# A small binder on the edge of CcmA: a walk through the substitutions

## The starting design and how it sat

The target was the cell shape determination protein CcmA from Rhodospirillales, possibly just one domain of it. The binder was a minibinder of 66 residues. Every structure and every effect on binding in this talk was computed by a prediction model, and none was measured in a laboratory.

Target sequence: MARSPFAPAQTPATAPMGGVRPAPSRDGGERRTLVVGRGISVQGVVQDAERLVVEGTVEATMINAVELSIAHGGVFKGEVEVEEAEVAGTIDGTLTARHALIVRGTGRVLGTARCRRLQVEDGGQITGRIEMIADLPTSSVE

Starting binder sequence: SNNILVYEVTDETFPAVMEEAARRAAGRAVHIIFILKPKNARSRQRFTDEIMRRFAGKYELTIPVQ

The predicted pose of the binder on its target:
């Protein structure tokens, strides 16, 4: 079965009481998401989350995830491995974005970054050791 | 004290800056600051892609985009 493109589909959180259903199926296209809201600080290890949204402060390790989103004012410190990362706040540590790293205009990336594609918008900044994940070559030398 | 190289990168200077930075940094442990002033988003990505291709993994980099 081909996987659908992921999208952040939103449903009202305040459904009527008569609308309570058994645990939602993954077929709805939602990723297992952790949101660390403004004013919240978390320290530890994130397991089994596919997506992390950082509006507060996180010092953690998260590997084998899909997406990291650091909002303006959000801070991540530690080690994270994802497919795609979007940074409008601050990340300090080791970031691997196996597909793409996008640094928004308020974004700051410090430490070590590994990515296949890097995009830095006007106002954004990346500092430190930056490594490129290479595409497979179409030719080789024997 | 620190070996820091600083380059302004514009659409007009891009090819020459890439060659000069590579020449000046070769064989040295330096930090290179590339201040990007692209005309448009296409140039911004082109500058970023080339900097990654030539300098990533070899040097400490700072890439502010203006």
């Amino acid at each position: 079965m081909a996987r659908s493109p992921f999208a952040p589909a939103q449903t009202p959180a305040t459904a009527p009481m008569g609308g309570v259903r058994p645990a939602p199926s993954r077929d709805g296209g939602e990723r297992r998401t952790l949101v660390v809201g403004r004013g919240i600080s978390v320290q530890g290890v994130v397991q089994d989350a596919e997506r992390l949204v950082v509006e507060g402060t996180v010092e953690a390790t998260m590997i084998n995830a899909v997406e990291l989103s650091i909002a303006h004012g959000g801070v991540f410190k530690g080690e994270v491995e994802v497919e795609e990362a979007e940074v409008a706040g601050t990340i300090d540590g080791t970031l691997t974005a196996r597909h793409a790293l996008i640094v928004r205009g308020t974004g700051r990336v410090l430490g070590t970054a590994r990515c296949r594609r890097l995009q830095v918008e006007d106002g954004g900044q990346i500092t430190g050791r930056i490594e490129m994940i290479a595409d497979l070559p179409t030719s080789s030398v024997e | 004290s620190n070996n820091i190289l600083v380059y302004e990168v514009t659409d007009e200077t891009f090819p020459a800056v890439m060659e000069e930075a590579a020449r000046r940094a070769a064989g040295r442990a330096v930090h290179i600051i590339f201040i990007l002033k692209p005309k448009n988003a296409r140039s911004r990505q082109r500058f970023t892609d080339e900097i990654m291709r030539r300098f990533a993994g070899k040097y400490e980099l700072t890439i502010p985009v203006q």

The starting design was modelled on the target's stretch from L118 to M132, mostly strands with short loops between them. Two parts of the binder did the work. Its third strand, residues 60 to 65, ran along the target's 123 to 130 region, with backbone hydrogen bonds from L61 to the target's G128, from I63 to I126, and from V65 to G123 and G124. Just before it, G57 paired with I130.

The binder's second helix supplied side chains. R44 formed a salt bridge with the target's D122 and a hydrogen bond to the backbone of V120. Q45 bonded to the backbone of L118, T48 rested on L118, and M52 covered L118, I130 and M132. That was the first working design, and each mutant was compared with the best one so far.

## Y59L with V65L

The first mutant carried two substitutions, Y59L in the loop and V65L near the end of strand 3. Affinity for the target after Y59L and V65L was predicted to be greatly reduced. Y59 had made only light contact with the target's G128 and R129. V65 had packed on V120, E121 and D122 while its backbone paired with G123 and G124. The model found no trustworthy placement for the mutant, so the contacts could not say which leucine did the harm. The working design stayed as it was.

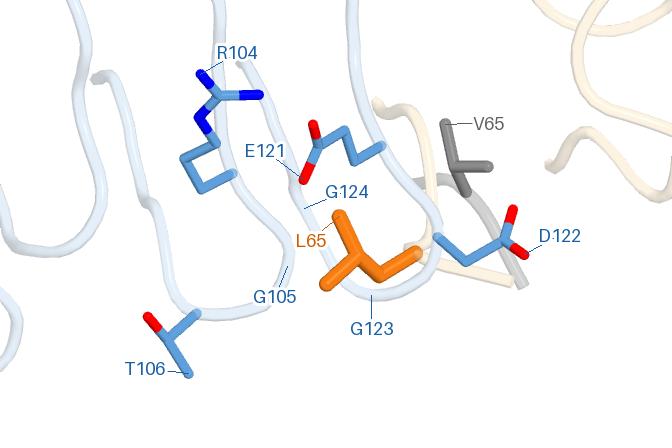
Close-up of V65L, with the old side chain gray, the new one orange and the target's residues, including E121, D122, G123 and G124, blue. Only one of the repeated predictions is pictured each time, with dashes for its possible hydrogen bonds; some don't hold up in repeat predictions, and the text doesn't count them.

## M52R with E60M

Next came M52R on helix 2 together with E60M on strand 3. The sequence containing both was predicted to bound far more loosely than the working design. In the working design, M52 had covered the target's L118, I130 and M132, and E60 had packed on G128. With both residues changed, the predicted pose was lost. A charged arginine was probably a poor match for that nonpolar trio, but E60M changed at the same time, so the blame could not be assigned. Neither substitution was kept.

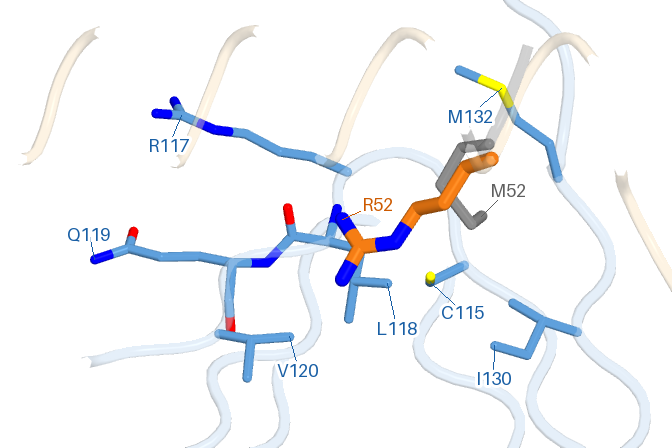
Close-up of M52R, with the target's L118, I130 and M132 among the residues drawn.

## L61S

This mutant had one substitution, L61S, in the middle of strand 3. The binder with L61S was predicted to underperform the working design by a wide margin. L61 had done two jobs: its backbone paired with the target's G128, and its side chain packed on I130. Serine is small and polar, so it likely offered I130 too little nonpolar surface. No dependable pose came back, and L61 stayed.

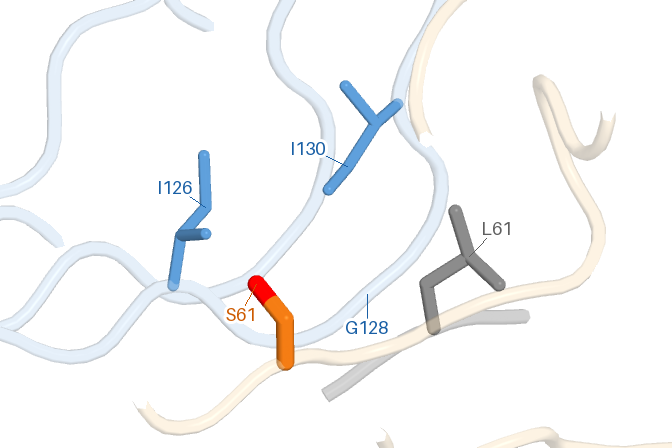
Close-up of L61S, with the target's I126, G128 and I130.

## Q45E

On helix 2, Q45E replaced a neutral side chain with a negatively charged one of nearly the same size. Put simply, Q45E was predicted to make this binder stick to the target much less tightly. Q45 had used its side chain to hydrogen-bond to the backbone of the target's L118, and had packed on Q119. Since size hardly changed, the added charge was the likelier problem. The model could no longer place the binder with confidence, and Q45 was retained.

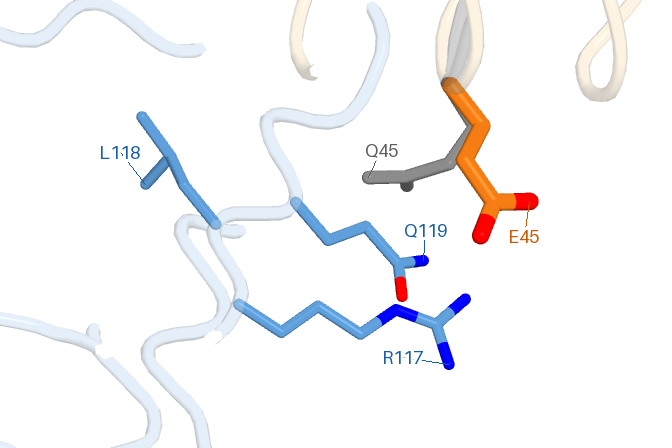
Close-up of Q45E, with the target's R117, L118 and Q119.

## K58E

K58E reversed a charge in the loop leading into strand 3. Binding with K58E was predicted to improve. K58 had made no steady contact with the target, while E58 lightly touched the target's R129. Opposite charges may have helped here, though so slight a contact was thin evidence for the whole gain. K58E was carried forward, and the working design now had E58.

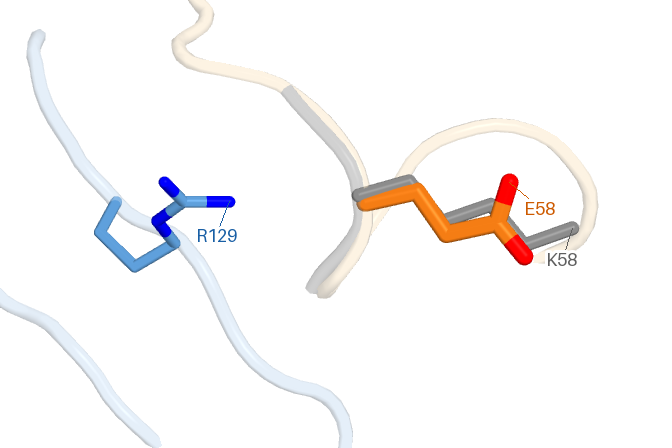
Close-up of K58E, with the target's R129.

## P38Y with L61I

The next mutant combined P38Y, in a loop, with L61I on strand 3. The affinity conferred by the pair was predicted to trail far behind that of the working design. P38 had no steady contact with the target, whereas L61 still paired with G128 and packed on I130. Leucine and isoleucine are both nonpolar and equal in size, so L61I was not an obvious culprit, but this mutant alone could not separate the two. Its pose was unreliable, and both substitutions were dropped.

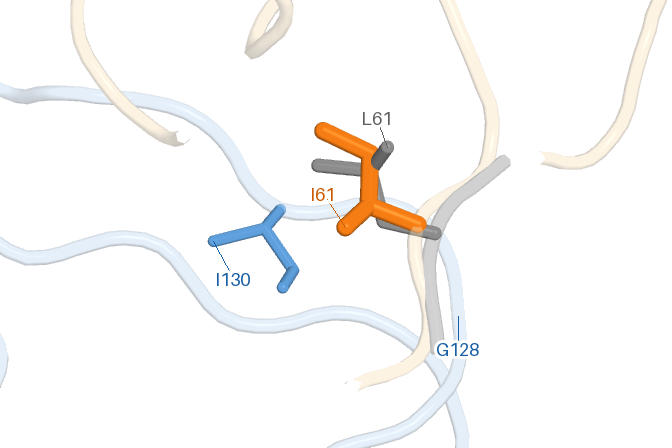
Close-up of L61I, with the target's G128 and I130.

## R44E with E60S

Here R44E, on helix 2, came with E60S, on strand 3. Affinity for the target after R44E and E60S was predicted to be greatly reduced. R44 had formed the salt bridge with the target's D122, bonded to the backbone of V120 and packed on E121. E60 had packed on G128. A glutamate at 44 would have put negative charge near E121 and D122, a plausible cause of trouble, but E60S was never separated from it. No confident placement emerged, and the working design kept R44 and E60.

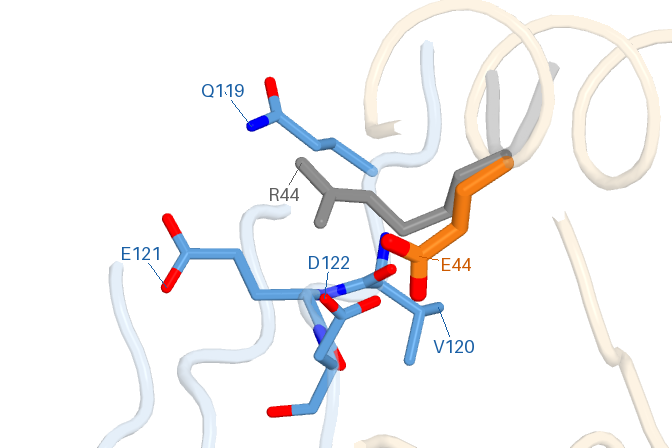
Close-up of R44E, with the target's Q119, V120, E121 and D122.

## T48I

T48I put a larger, nonpolar side chain on helix 2. The sequence containing T48I was predicted to bind the target more tightly. T48 had packed on the target's L118 alone; I48 reached both L118 and V120. The extra nonpolar contact probably outweighed a loss elsewhere, where the binder's T62 gave up a hydrogen bond to the target's T127. T48I joined K58E in the working design.

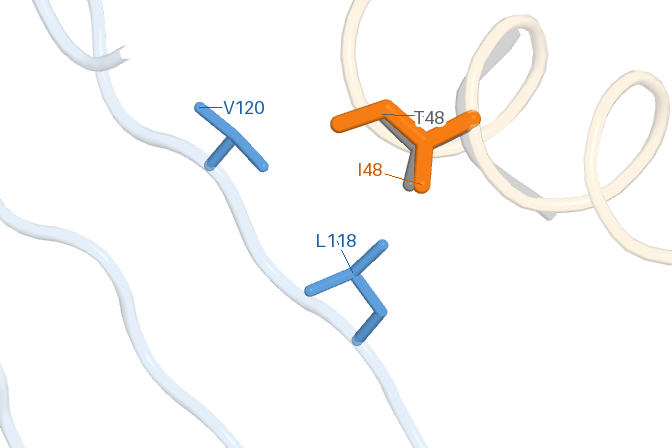
Close-up of T48I, with the target's L118 and V120.

## L61V

Position 61 came up again, this time as L61V. The binder with L61V was predicted to fall far short of the working design. Oddly, V61 kept both the backbone pairing with the target's G128 and the packing on I130. The recorded loss was next door but one, where the binder's I63 no longer packed on I126. Valine's smaller side chain may have filled the site less well, but the contacts did not fully account for so large a drop. L61 stayed.

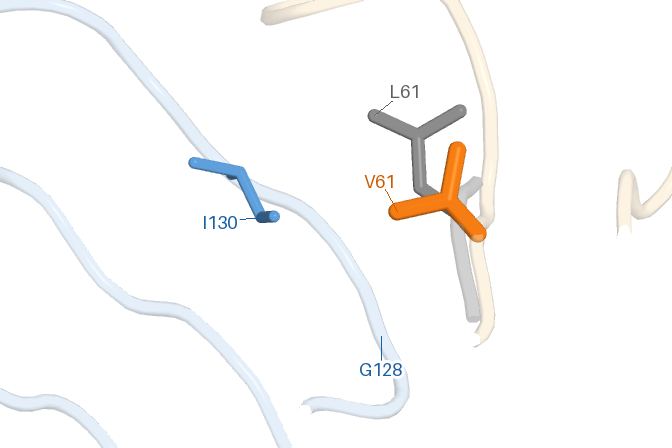
Close-up of L61V, with the target's G128 and I130.

## E60D

E60D shortened an acidic side chain on strand 3 and kept its charge. Put simply, E60D was predicted to leave this binder sticking to the target just as before. E60 had packed on the target's G128 and formed a salt bridge with R129; D60 kept the salt bridge but lost the packing. Nearby, the binder's Y59 gained a backbone hydrogen bond to R129 as G57 lost one. Those changes perhaps balanced out. The working design kept E60.

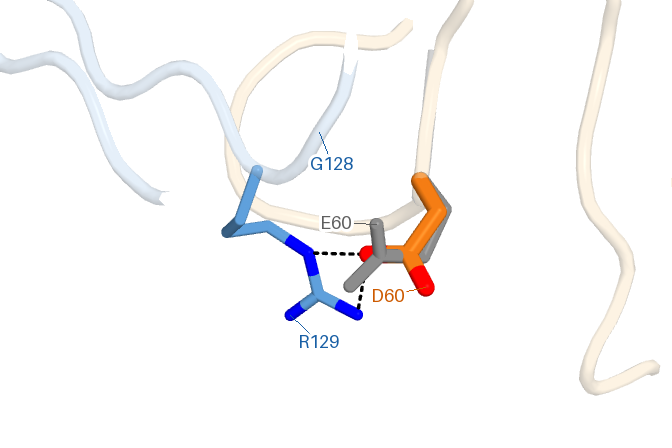
Close-up of E60D, with the target's G128 and R129.

## M52L with P64Q

This mutant paired M52L on helix 2 with P64Q on strand 3. Binding with the two together was predicted to improve. L52 packed on the same three target residues as M52 had: L118, I130 and M132. P64 had packed on Q125, while Q64 only brushed G124 and Q125. The binder's T62 also regained its hydrogen bond to T127. The contacts did not show which substitution mattered more, so the credit stayed shared. Both were carried forward, alongside K58E and T48I.

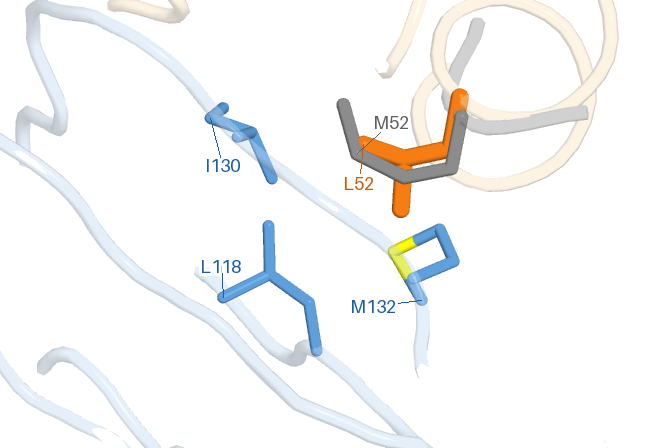
Close-up of M52L, with the target's L118, I130 and M132.

## Q64A

Q64A trimmed the newly placed glutamine to a small nonpolar residue. The affinity conferred by Q64A was predicted to equal that of the working design. Q64 had touched the target's G124 and Q125 only lightly, and A64 packed on Q125. The glutamine's polar group therefore seemed to contribute little. The working design kept Q64.

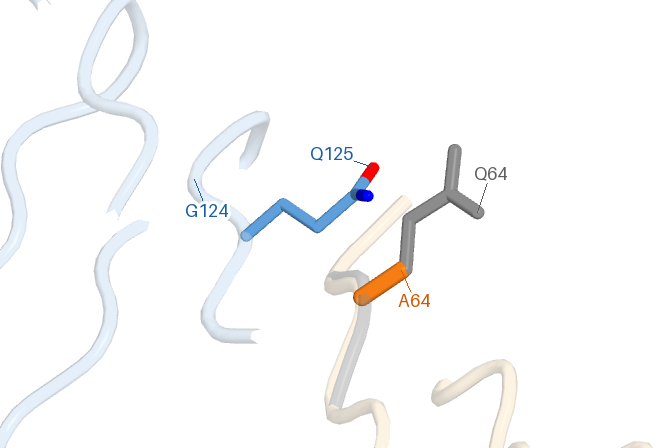
Close-up of Q64A, with the target's G124 and Q125.

## L52Q

L52Q put a polar side chain into the nonpolar patch under helix 2. Affinity for the target after L52Q was predicted to be reduced. L52 had packed on L118, I130 and M132; Q52 held on to L118 and M132 but lost I130. The binder's A56 picked up packing on I130, evidently without making up the difference. A polar group was likely a poor fit among these nonpolar neighbours. L52 stayed.

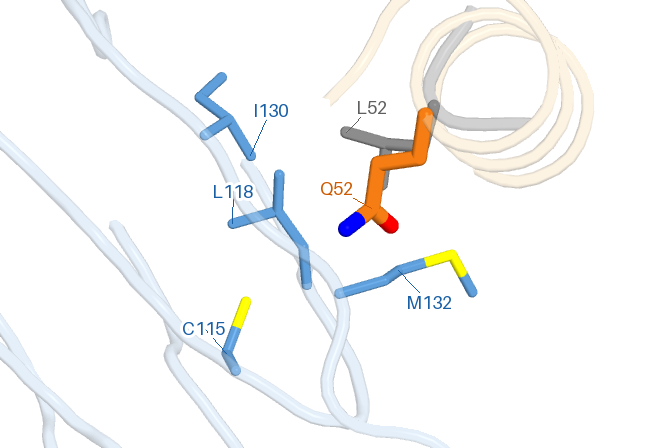
Close-up of L52Q, with the target's C115, L118, I130 and M132.

## I63A

I63A cut back a nonpolar side chain on strand 3. The sequence containing I63A was predicted to bind the target more loosely. The backbone pairing with the target's I126 survived, but the side chain packing on I126 disappeared. Alanine was probably too small to replace it, and new packing by the binder's Q64 on Q125 did not rescue the mutant. I63 was kept.

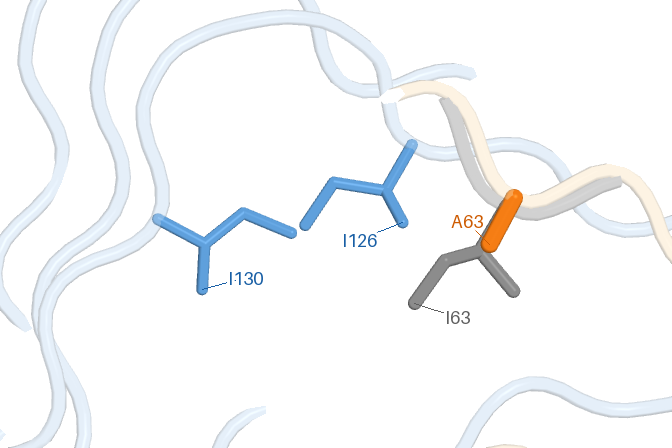
Close-up of I63A, with the target's I126 and I130.

## E60Q

E60Q removed the negative charge at position 60 with little change in size. The binder with E60Q was predicted to match the working design. Both E60 and Q60 packed on the target's G128, so the charge itself appeared to matter little here. E60 remained in place.

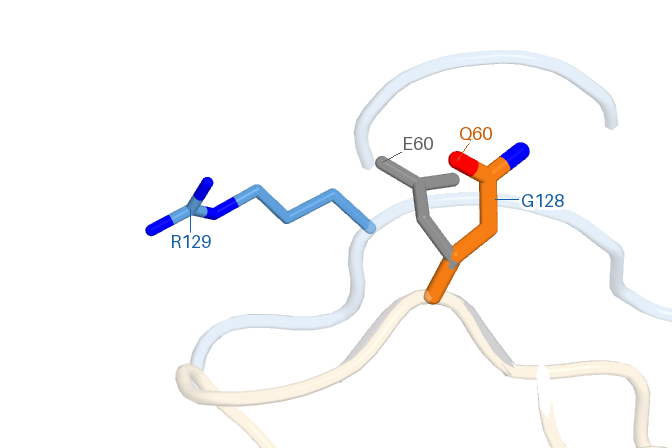
Close-up of E60Q, with the target's G128 and R129.

## L61I

L61I returned, now on its own and in the newer working design. Put simply, L61I was predicted to make this binder stick to the target just as before. I61 kept the backbone pairing with G128 and the packing on I130, and the binder's Q64 gained packing on Q125. Isoleucine probably offered enough nonpolar bulk. That cast some suspicion on P38Y in the earlier pair, although the background had changed too. L61 was kept.

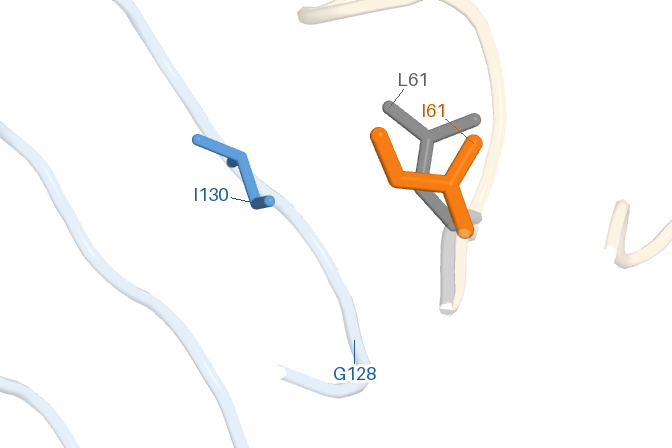
Close-up of L61I, with the target's G128 and I130.

## The final design

The best design overall carried K58E, T48I, M52L and P64Q. It was predicted to bind far better than the starting design, with a confidently modelled interface.

Final binder sequence: SNNILVYEVTDETFPAVMEEAARRAAGRAVHIIFILKPKNARSRQRFIDEILRRFAGEYELTIQVQ

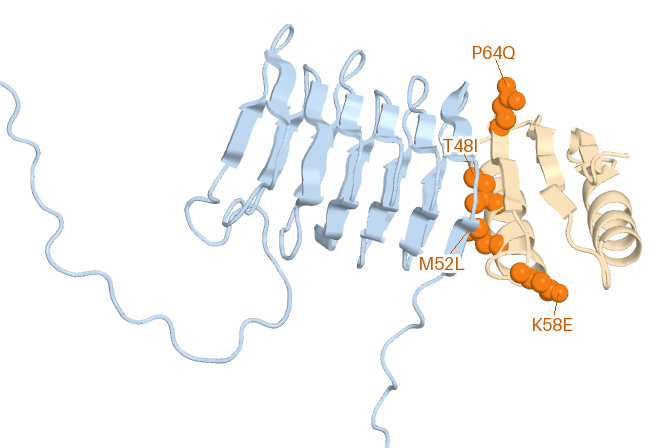
The whole final complex, with the target pale blue, the binder pale orange and the side chains that differ from the start shown as orange spheres.

## What this target wants from a binder

The predictions favored a strand that pairs with the target's backbone from G123 to I130, backed by a helix with nonpolar side chains. On that strand, position 61 needed nonpolar bulk: leucine and isoleucine scored alike when tested singly, while valine and serine were far worse. Position 63 favored isoleucine over alanine, to cover the target's I126. Positions 60 and 64 were more forgiving. Glutamate, aspartate and glutamine were equivalent at 60, as were glutamine and alanine at 64.

On the helix, position 52 favored a nonpolar residue over L118, I130 and M132, and glutamine weakened predicted binding there. Isoleucine beat threonine at 48, where it could reach L118 and V120. Position 45 called for neutral glutamine, not glutamate. In the loop, glutamate was preferred to lysine at 58, near the target's R129.

Some lessons stayed provisional. R44 looked valuable opposite D122, and V65 looked well placed beside V120, but both were changed only in company. The same was true of arginine at 52 and of methionine or serine at 60. On these predictions, the things to avoid were polar or undersized side chains against the target's nonpolar residues, and a negative charge at position 45. Whether any of these designs truly binds is still unknown.